Nanobody side chains at a helix and strand of Staphylococcus aureus hypoxanthine-guanine phosphoribosyltransferase

An exposed strand beside a helix poses a double chemical problem. A binder must align its backbone with the strand's hydrogen-bonding groups while fitting side chains against a surface that mixes hydrocarbon, hydroxyl and charged groups. Such a site was examined here on hypoxanthine-guanine phosphoribosyltransferase, a purine salvage enzyme from Staphylococcus aureus. All structures and binding outcomes were predicted by computer, and none was measured.

Target sequence: MHNDLKEVLLTEEDIQNICKELGAQLTKDYQGKPLVCVGILKGSAMFMSDLIKRIDTHLSIDFMDVSSYHGGTESTGEVQIIKDLGSSIENKDVLIIEDILETGTTLKSITELLQSRKVNSLEIVTLLDKPNRRKADIEAKYVGKKIPDEFVVGYGLDYRELYRNLPYIGTLKPEVYSN

Starting nanobody: QVQLQESGGGLVQAGGSLRLSCAASGNTDGIFMMGWYRQAPGKERELVASIYGGILLAYADSVKGRFTISRDNAKNTVYLQMNSLKPEDTAVYYCAAKQRLKKLGPYLPETTDDYWGQGTQVTVSS

Structure prediction before any mutation:
């Protein structure tokens, strides 16, 4: 598992410091508001778990599960909602928690869906941002770290459902993912 | 104004297939959702399948694996391929679209309009 990595990009300590900084900012910005934190499974699970513990104000949590279209083709980039939110977000201040923002096409469609539910506000926090990969008109208001166009795994980020359990984020050797 | 034209409904035996289509016309700028709802007699209208932003698909649990929503961007058309039809699928099927309106002013929230087709009957005989 560790031998498949080219280098460590963010150590476990780096990630925890990012969560601490973002948590403090989110505490200030959402004080007294009906905050709902929405995790996009599966990749955001570890980041969300650590981040919400740093947001020192009342909040609730919910999740969406979206994954590649069952039996689908990769040609369209279509994704299917496997699990939608469990509760209404009408008149809530919604914060989407994402592990990485790259093209933004899926996340843009999720924001359109959630905005149609009469939310009070909708914002995005992402641990990693690859702005050079952007295709959709979308940006995160809160960004942990902007990174170059490298293929990354760990801390919930996967390649074919593997490497999510690494306690850090690293770049994957090209020979591992080009196959 | 958006107009939705449905086609493809009819009578089919259980286990059969139908393909519904819905073409959007008029001022289609800002359509961000198209989908299919159905209403059986005495029941509430329910979502069958939807597509947001052209890529985010959702299906009702009762049709997952049997029905497929797809779209043709060049024609503003969505399709519902219905396979392995059951008598419980008997309903009027409505095409739906959501359109984001332009802002009415700098401090007004964005609004959306919902559009519905006239409905097409699907009847599945046992």
């Amino acid at each position: 598992m560790h031998n498949d990595l080219k280098e460590v990009l963010l150590t476990e300590e780096d990630i925890q410091n990012i969560c601490k900084e973002l948590g403090a900012q989110l505490t200030k910005d959402y004080q007294g508001k009906p905050l709902v934190c929405v995790g996009i499974l599966k990749g955001s699970a570890m980041f969300m778990s650590d981040l919400i513990k740093r947001i020192d104000t009342h909040l609730s949590i919910d999740f969406m599960d979206v994954s590649s279209y069952h039996g689908g083709t990769e040609s369209t980039g279509e994704v299917q909602i496997i699990k939608d939110l469990g509760s209404s977000i009408e008149n809530k201040d919604v914060l989407i928690i994402e592990d990485i923002l790259e093209t933004g096409t899926t996340l843009k469609s999720i924001t359109e869906l959630l905005q149609s539910r009469k939310v009070n506000s909708l914002e995005i926090v992402t641990l990693l941002d690859k702005p050079n990969r952007r295709k959709a008109d979308i940006e995160a208001k809160y960004v942990g770290k902007k990174i170059p166009d490298e293929f990354v795994v760990g801390y919930g980020l996967d390649y074919r459902e593997l490497y999510r359990n690494l306690p850090y984020i690293g770049t994957l050797k090209p020979e591992v993912y080009s196959n | 104004q958006v107009q939705l034209q449905e086609s493809g409904g009819g009578l089919v035996q259980a286990g059969g297939s139908l393909r519904l289509s819905c073409a959007a016309s008029g001022n289609t700028d800002g359509i961000f959702m198209m989908g299919w709802y159905r209403q059986a007699p005495g029941k509430e209208r329910e979502l069958v399948a939807s597509i947001y932003g052209g890529i985010l698909l959702a299906y009702a649990d009762s049709v997952k694996g049997r029905f497929t929503i797809s779209r043709d961007n060049a024609k503003n058309t969505v399709y519902l391929q219905m396979n392995s039809l059951k008598p419980e699928d008997t309903a009027v099927y409505y095409c739906a679209a959501k359109q984001r309106l332009k802002k009415l002013g700098p401090y007004l929230p964005e609004t959306t309009d919902d559009y519905w087709g006239q409905g097409t009957q699907v009847t599945v005989s046992s």

Residues are numbered sequentially along each chain, not by an antibody scheme. In the starting model, the nanobody's CDR2 loop met the target strand around V79 and I81 and the helix running from T105 to R117. Each round applied one or more swaps to the parent sequence, the best design at that point.

Round 1. I51F+Y59H altered CDR2, where I51 had no steady target contact and Y59 rested against target Q80. The predicted effect on binding was strongly unfavorable, and the parent sequence was kept. The variant could not be placed reliably on the target. A bulkier residue at 51 may have distorted the loop, or histidine may have covered Q80 poorly, but the swaps were not separated.

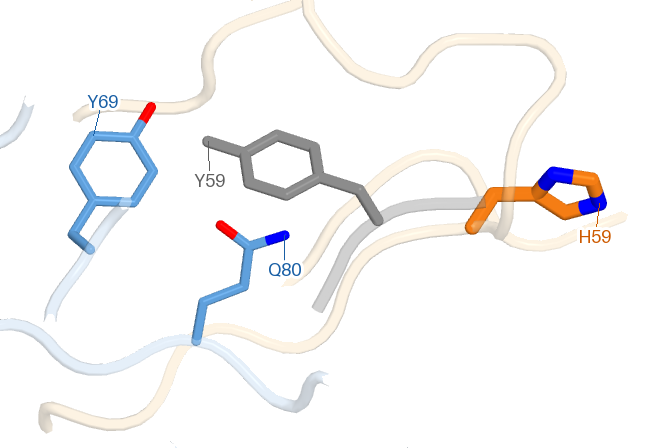
Y59H near target Y69 and Q80, with the variant overlaid on the earlier pose (old side chain gray, new one orange, target residues blue). In every panel, a dashed line is a polar contact in that particular model; only those that persist from model to model count as bonds in the text.

Round 2. Y52D+I55L replaced two CDR2 residues. Y52 had a backbone hydrogen bond to target S109 and lay against E112 and L113, while I55 paired backbone to backbone with target V79 and touched T105 and T106. Following these swaps, the complex was predicted to be far less stable, and both were discarded. No dependable binding geometry emerged. Aspartate may have been repelled by E112, and leucine lacks the β-branching that suits an extended backbone.

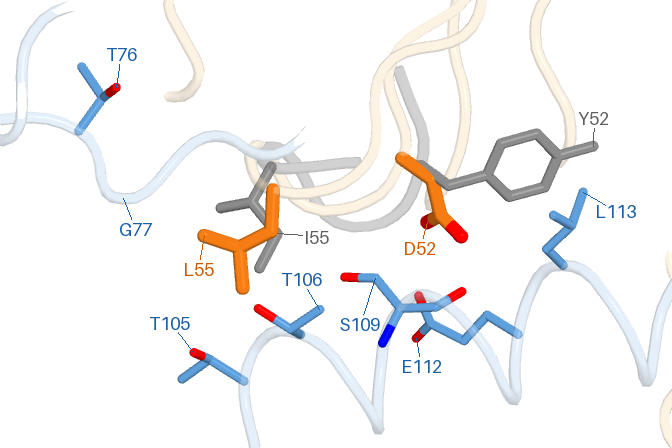
Y52D+I55L overlaid on the earlier pose, near target T105, T106, S109, E112 and L113.

Round 3. Y52I+R100I exchanged the same tyrosine on the target helix, along with a CDR3 arginine that only grazed target E112. The nanobody was now expected to bind more readily, and this variant became the parent sequence. I52 kept the backbone bond to S109 and lay against S109 and L113, while I100 still only grazed E112. Binder L56 lost target L113, but in CDR3, Y107 reached target E123, E110 reached target Q115, and K103 approached the like-charged target K108. Either swap, or the accompanying CDR3 shift, could have supplied the gain.

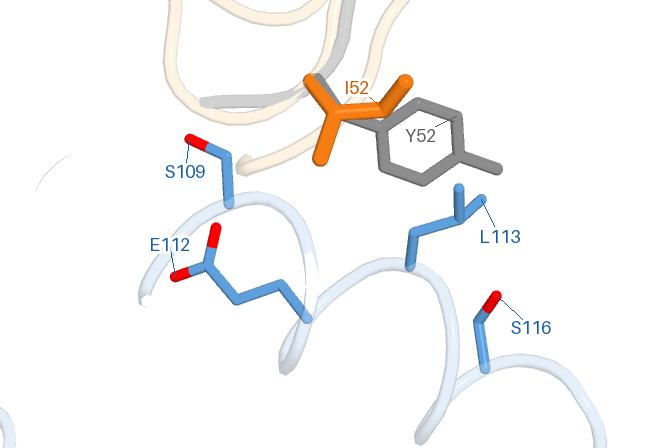
Y52I with target S109, E112, L113 and S116.

Round 4. L56F+P109V changed a CDR2 leucine nestled among target V79, I81, S109 and I110, and a CDR3 proline that brushed target N120. Relative to the parent sequence, the variant was predicted to bind far worse and was dropped. Its position on the target was uncertain. The phenyl ring may have been too large for the space between strand and helix, although losing proline could also have unsettled CDR3.

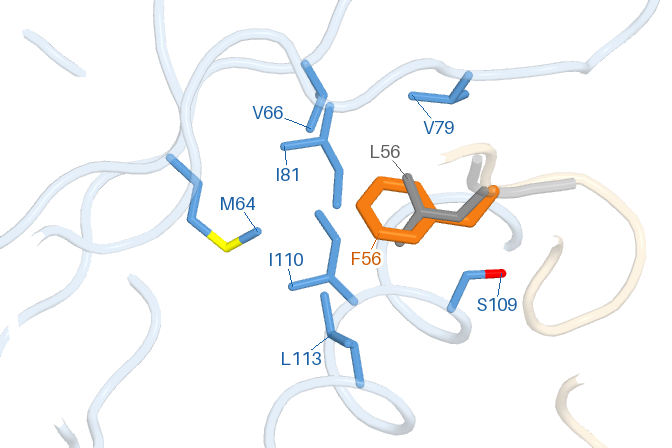
L56F among target V79, I81, S109, I110 and L113.

Round 5. L56P+Y107R replaced that leucine again, together with a CDR3 tyrosine lying against target E123 and K141. The computed verdict was strongly unfavorable, and neither swap was retained. No credible complex was obtained. Proline lacks leucine's reach and constrains the backbone, which could have disturbed the neighboring strand pairing, but a contribution from Y107R could not be excluded.

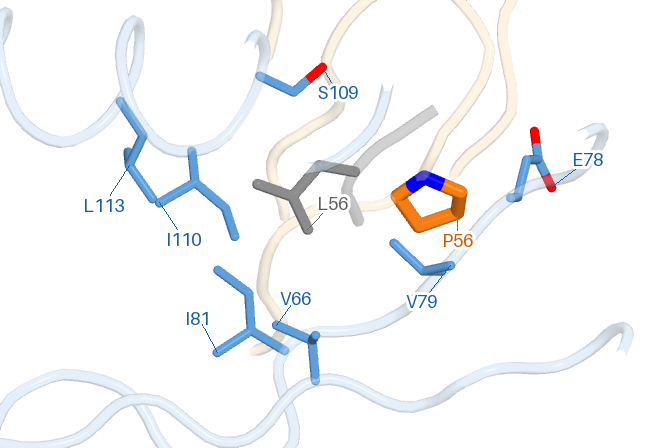
L56P overlaid on the earlier pose, near target V79, I81, S109 and I110.

Round 6. F32Y added a hydroxyl to the CDR1 ring that rested on target E112. The modelled complex was less stable, so F32 stayed. Tyrosine touched the same glutamate, and the contacts did not explain the loss.

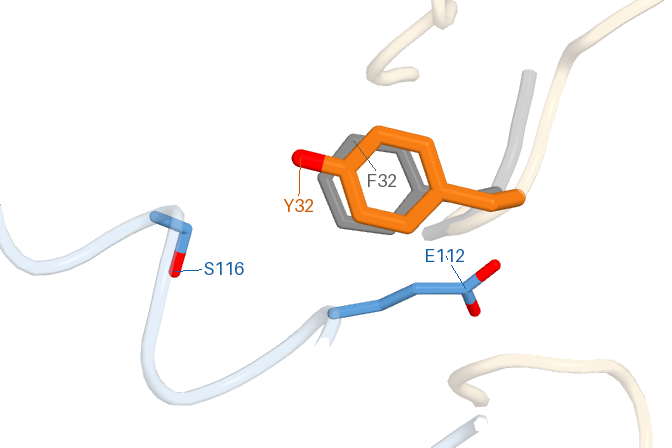
F32Y beside target E112 and S116.

Round 7. G53Y put a large ring on a CDR2 glycine that lightly touched target S109 and E112. The nanobody was predicted to bind far less readily, and the swap was rejected. The variant found no convincing placement. Probably the ring had no room so near the helix, or the loop needed a backbone conformation accessible mainly to glycine.

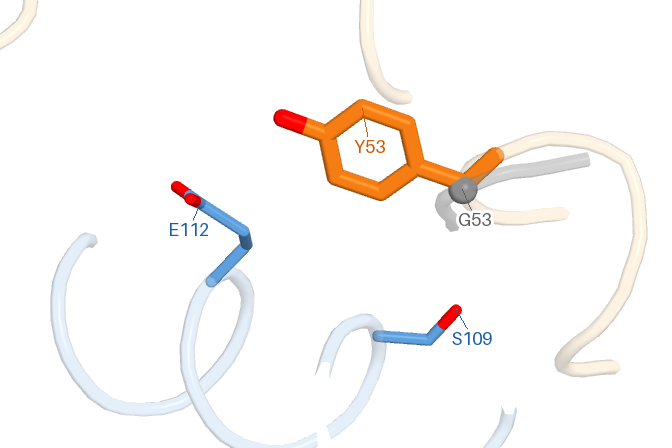
G53Y beside target S109 and E112.

Round 8. A58L lengthened a CDR2 side chain that had scarcely reached target I81. The variant was predicted to bind better than the parent sequence and replaced it. L58 settled against target I81 and D84, probably burying nonpolar surface that alanine's methyl group had left uncovered.

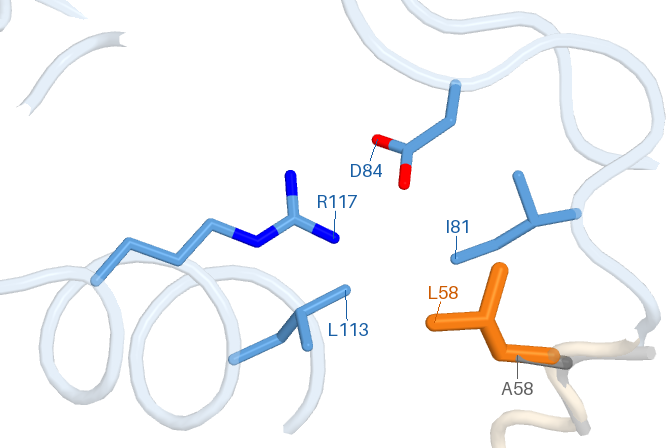
A58L with target I81, D84, L113 and R117.

Round 9. I52Y restored tyrosine where isoleucine lay against target S109 and L113. The predicted effect was neutral, and I52 remained. Y52 kept the backbone bond to S109, touched E112 and L113, and hydrogen-bonded to target S116. That bond may merely have repaid the cost of removing water from the hydroxyl. The tie also suggested that R100I had contributed in round 3, although the background now differed.

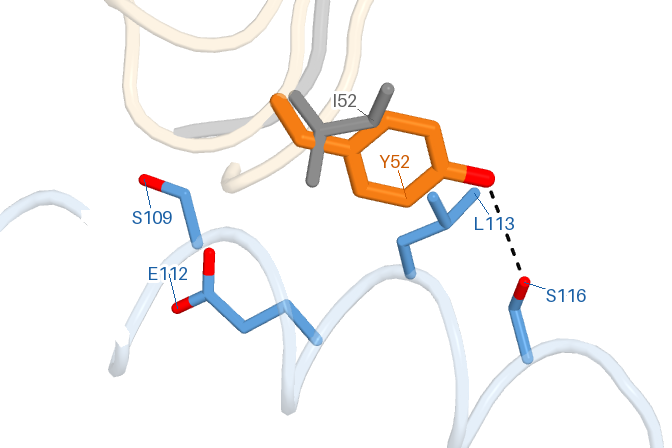
I52Y with target S109, E112, L113 and S116.

Round 10. I52W placed an indole at the same position, again replacing isoleucine's contacts with target S109 and L113. The complex was computed to be more stable, and W52 entered the parent sequence. It preserved the backbone bond to S109 and spread across E112, L113 and S116, while binder I55 lost contact with target S109. The broad ring probably covered more of the helix than isoleucine or tyrosine could.

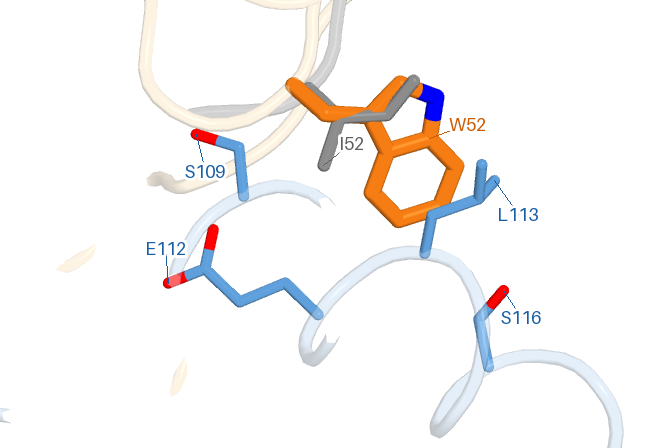
I52W with target S109, E112, L113 and S116.

Round 11. P109S replaced the CDR3 proline, which by then grazed target Q115. The nanobody was expected to bind about as before, and proline was kept. Serine was equally marginal against Q115. Binder Y107 gained contacts with target L122, I124 and I138, which brought no evident benefit.

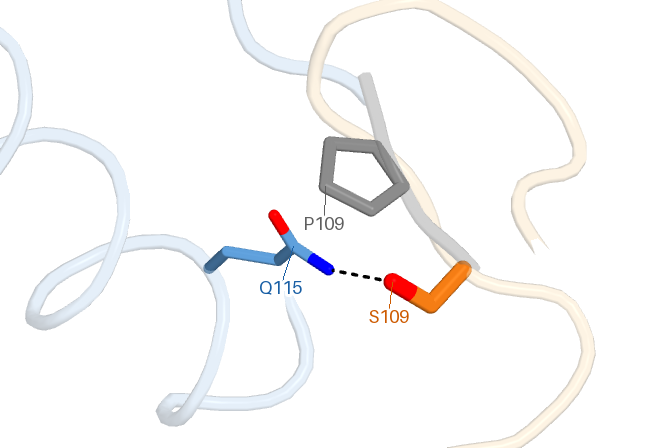
Binder swap P109S beside target Q115.

Round 12. F32Y+W52Y changed the ring on target E112 and the indole spanning E112, L113 and S116. Predicted binding was worse than for the parent sequence, which was retained. Y32 still touched E112. Y52 reached the same helix residues as tryptophan and hydrogen-bonded to S116, but lost the backbone bond to target S109. Binder L58 lost target L113, while I55 regained target S109 and L56 regained target V79. The smaller ring may have seated CDR2 less well, though F32Y could have contributed.

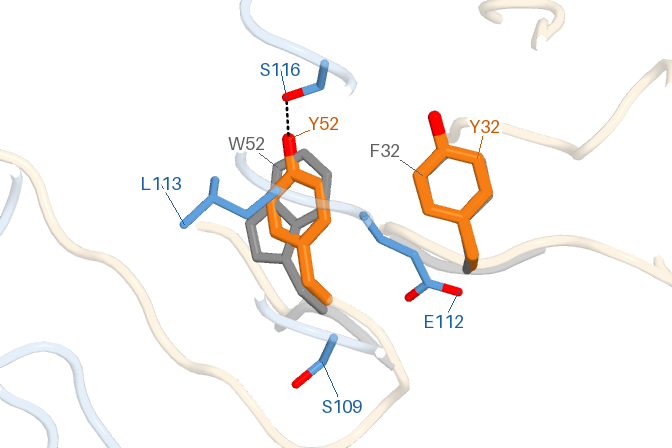
F32Y+W52Y with target S109, E112, L113 and S116.

Round 13. F32Y+P109S combined swaps at the CDR1 ring on target E112 and the CDR3 proline near target Q115. The computed effect on binding was neutral, and the pair was not adopted. Both new residues kept their predecessors' contacts, and binder L56 picked up target V79. Neither hydroxyl appeared to find a useful partner.

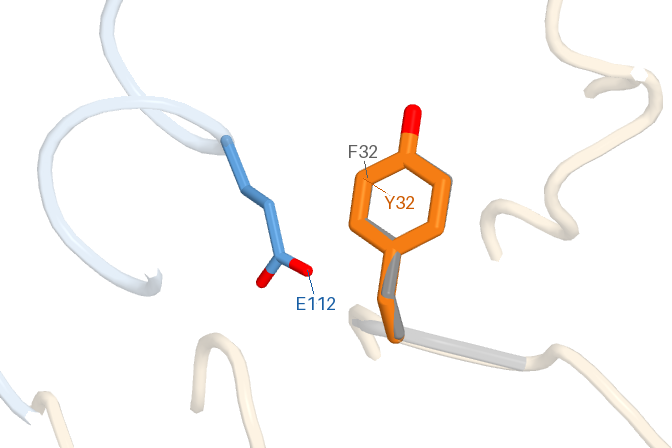
F32Y beside target E112.

Round 14. F32Y was applied alone, now alongside W52, to the ring resting on target E112. The modelled complex was about equally stable, and the parent sequence stood. Y32 still touched E112, while binder K103 lost both its salt bridge to target D137 and its proximity to target K108, changes that may have cancelled. This result pointed to W52Y as the likelier cause of the loss in round 12. Taken with round 6, it suggested that Y32 was at best neutral, depending on its background.

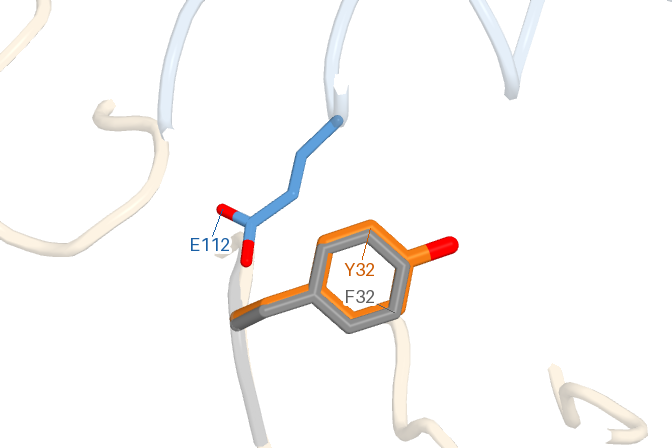
F32Y with target E112.

Round 15. L57V+L108R changed a CDR2 leucine that touched target Y69, E78 and Q80 and paired through its backbone with V79 and I81, along with a CDR3 leucine that brushed target Q115. The nanobody was predicted to bind less readily, and both swaps were set aside. V57 kept the backbone pairing but traded its side-chain contacts for target H70. R108 remained marginal, and binder L56 gained target V79. Valine was probably too short to cover the strand's face, although arginine's effect was not isolated.

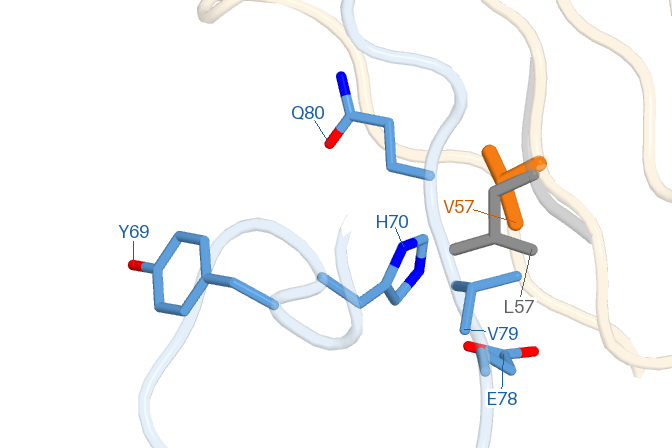
L57V with target Y69, H70, E78, V79 and Q80.

The best design was the one from round 10, which differed from the start by Y52W+A58L+R100I. It was predicted to bind far better than the starting nanobody, with a confidently modelled interface.

Final nanobody: QVQLQESGGGLVQAGGSLRLSCAASGNTDGIFMMGWYRQAPGKERELVASIWGGILLLYADSVKGRFTISRDNAKNTVYLQMNSLKPEDTAVYYCAAKQILKKLGPYLPETTDDYWGQGTQVTVSS

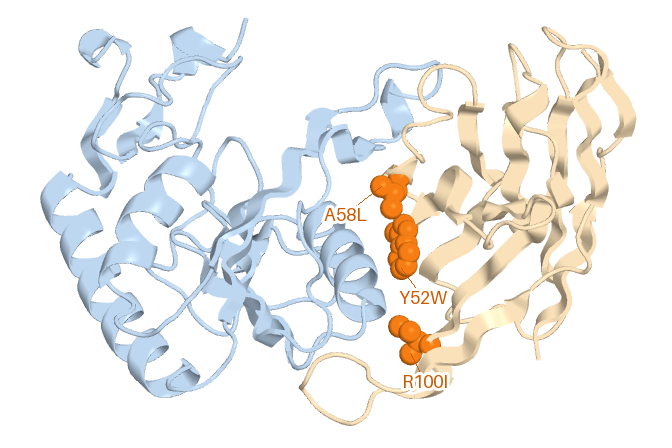
The final complex, with the target pale blue, the nanobody pale orange and side chains differing from the start shown as orange spheres.

Overall, the predictions favored an interface carried by CDR2. Binder I55 and L57 paired with the backbone of target V79 and I81, with L56 between strand and helix and Y59 on target Q80. Variants that changed these residues all fared worse, though each carried a second swap. The clearest preferences were for tryptophan at binder 52, across target E112, L113 and S116, and leucine at 58, against target I81 and L113. Phenylalanine sufficed at 32, and isoleucine at 100 was retained without being tested alone. The predictions argued against bulk at G53 and, less directly, against an acid at 52, a ring or proline at 56, and a shorter side chain at 57. They favored well-fitted nonpolar side chains around an intact strand pairing, with no gain from added hydroxyls.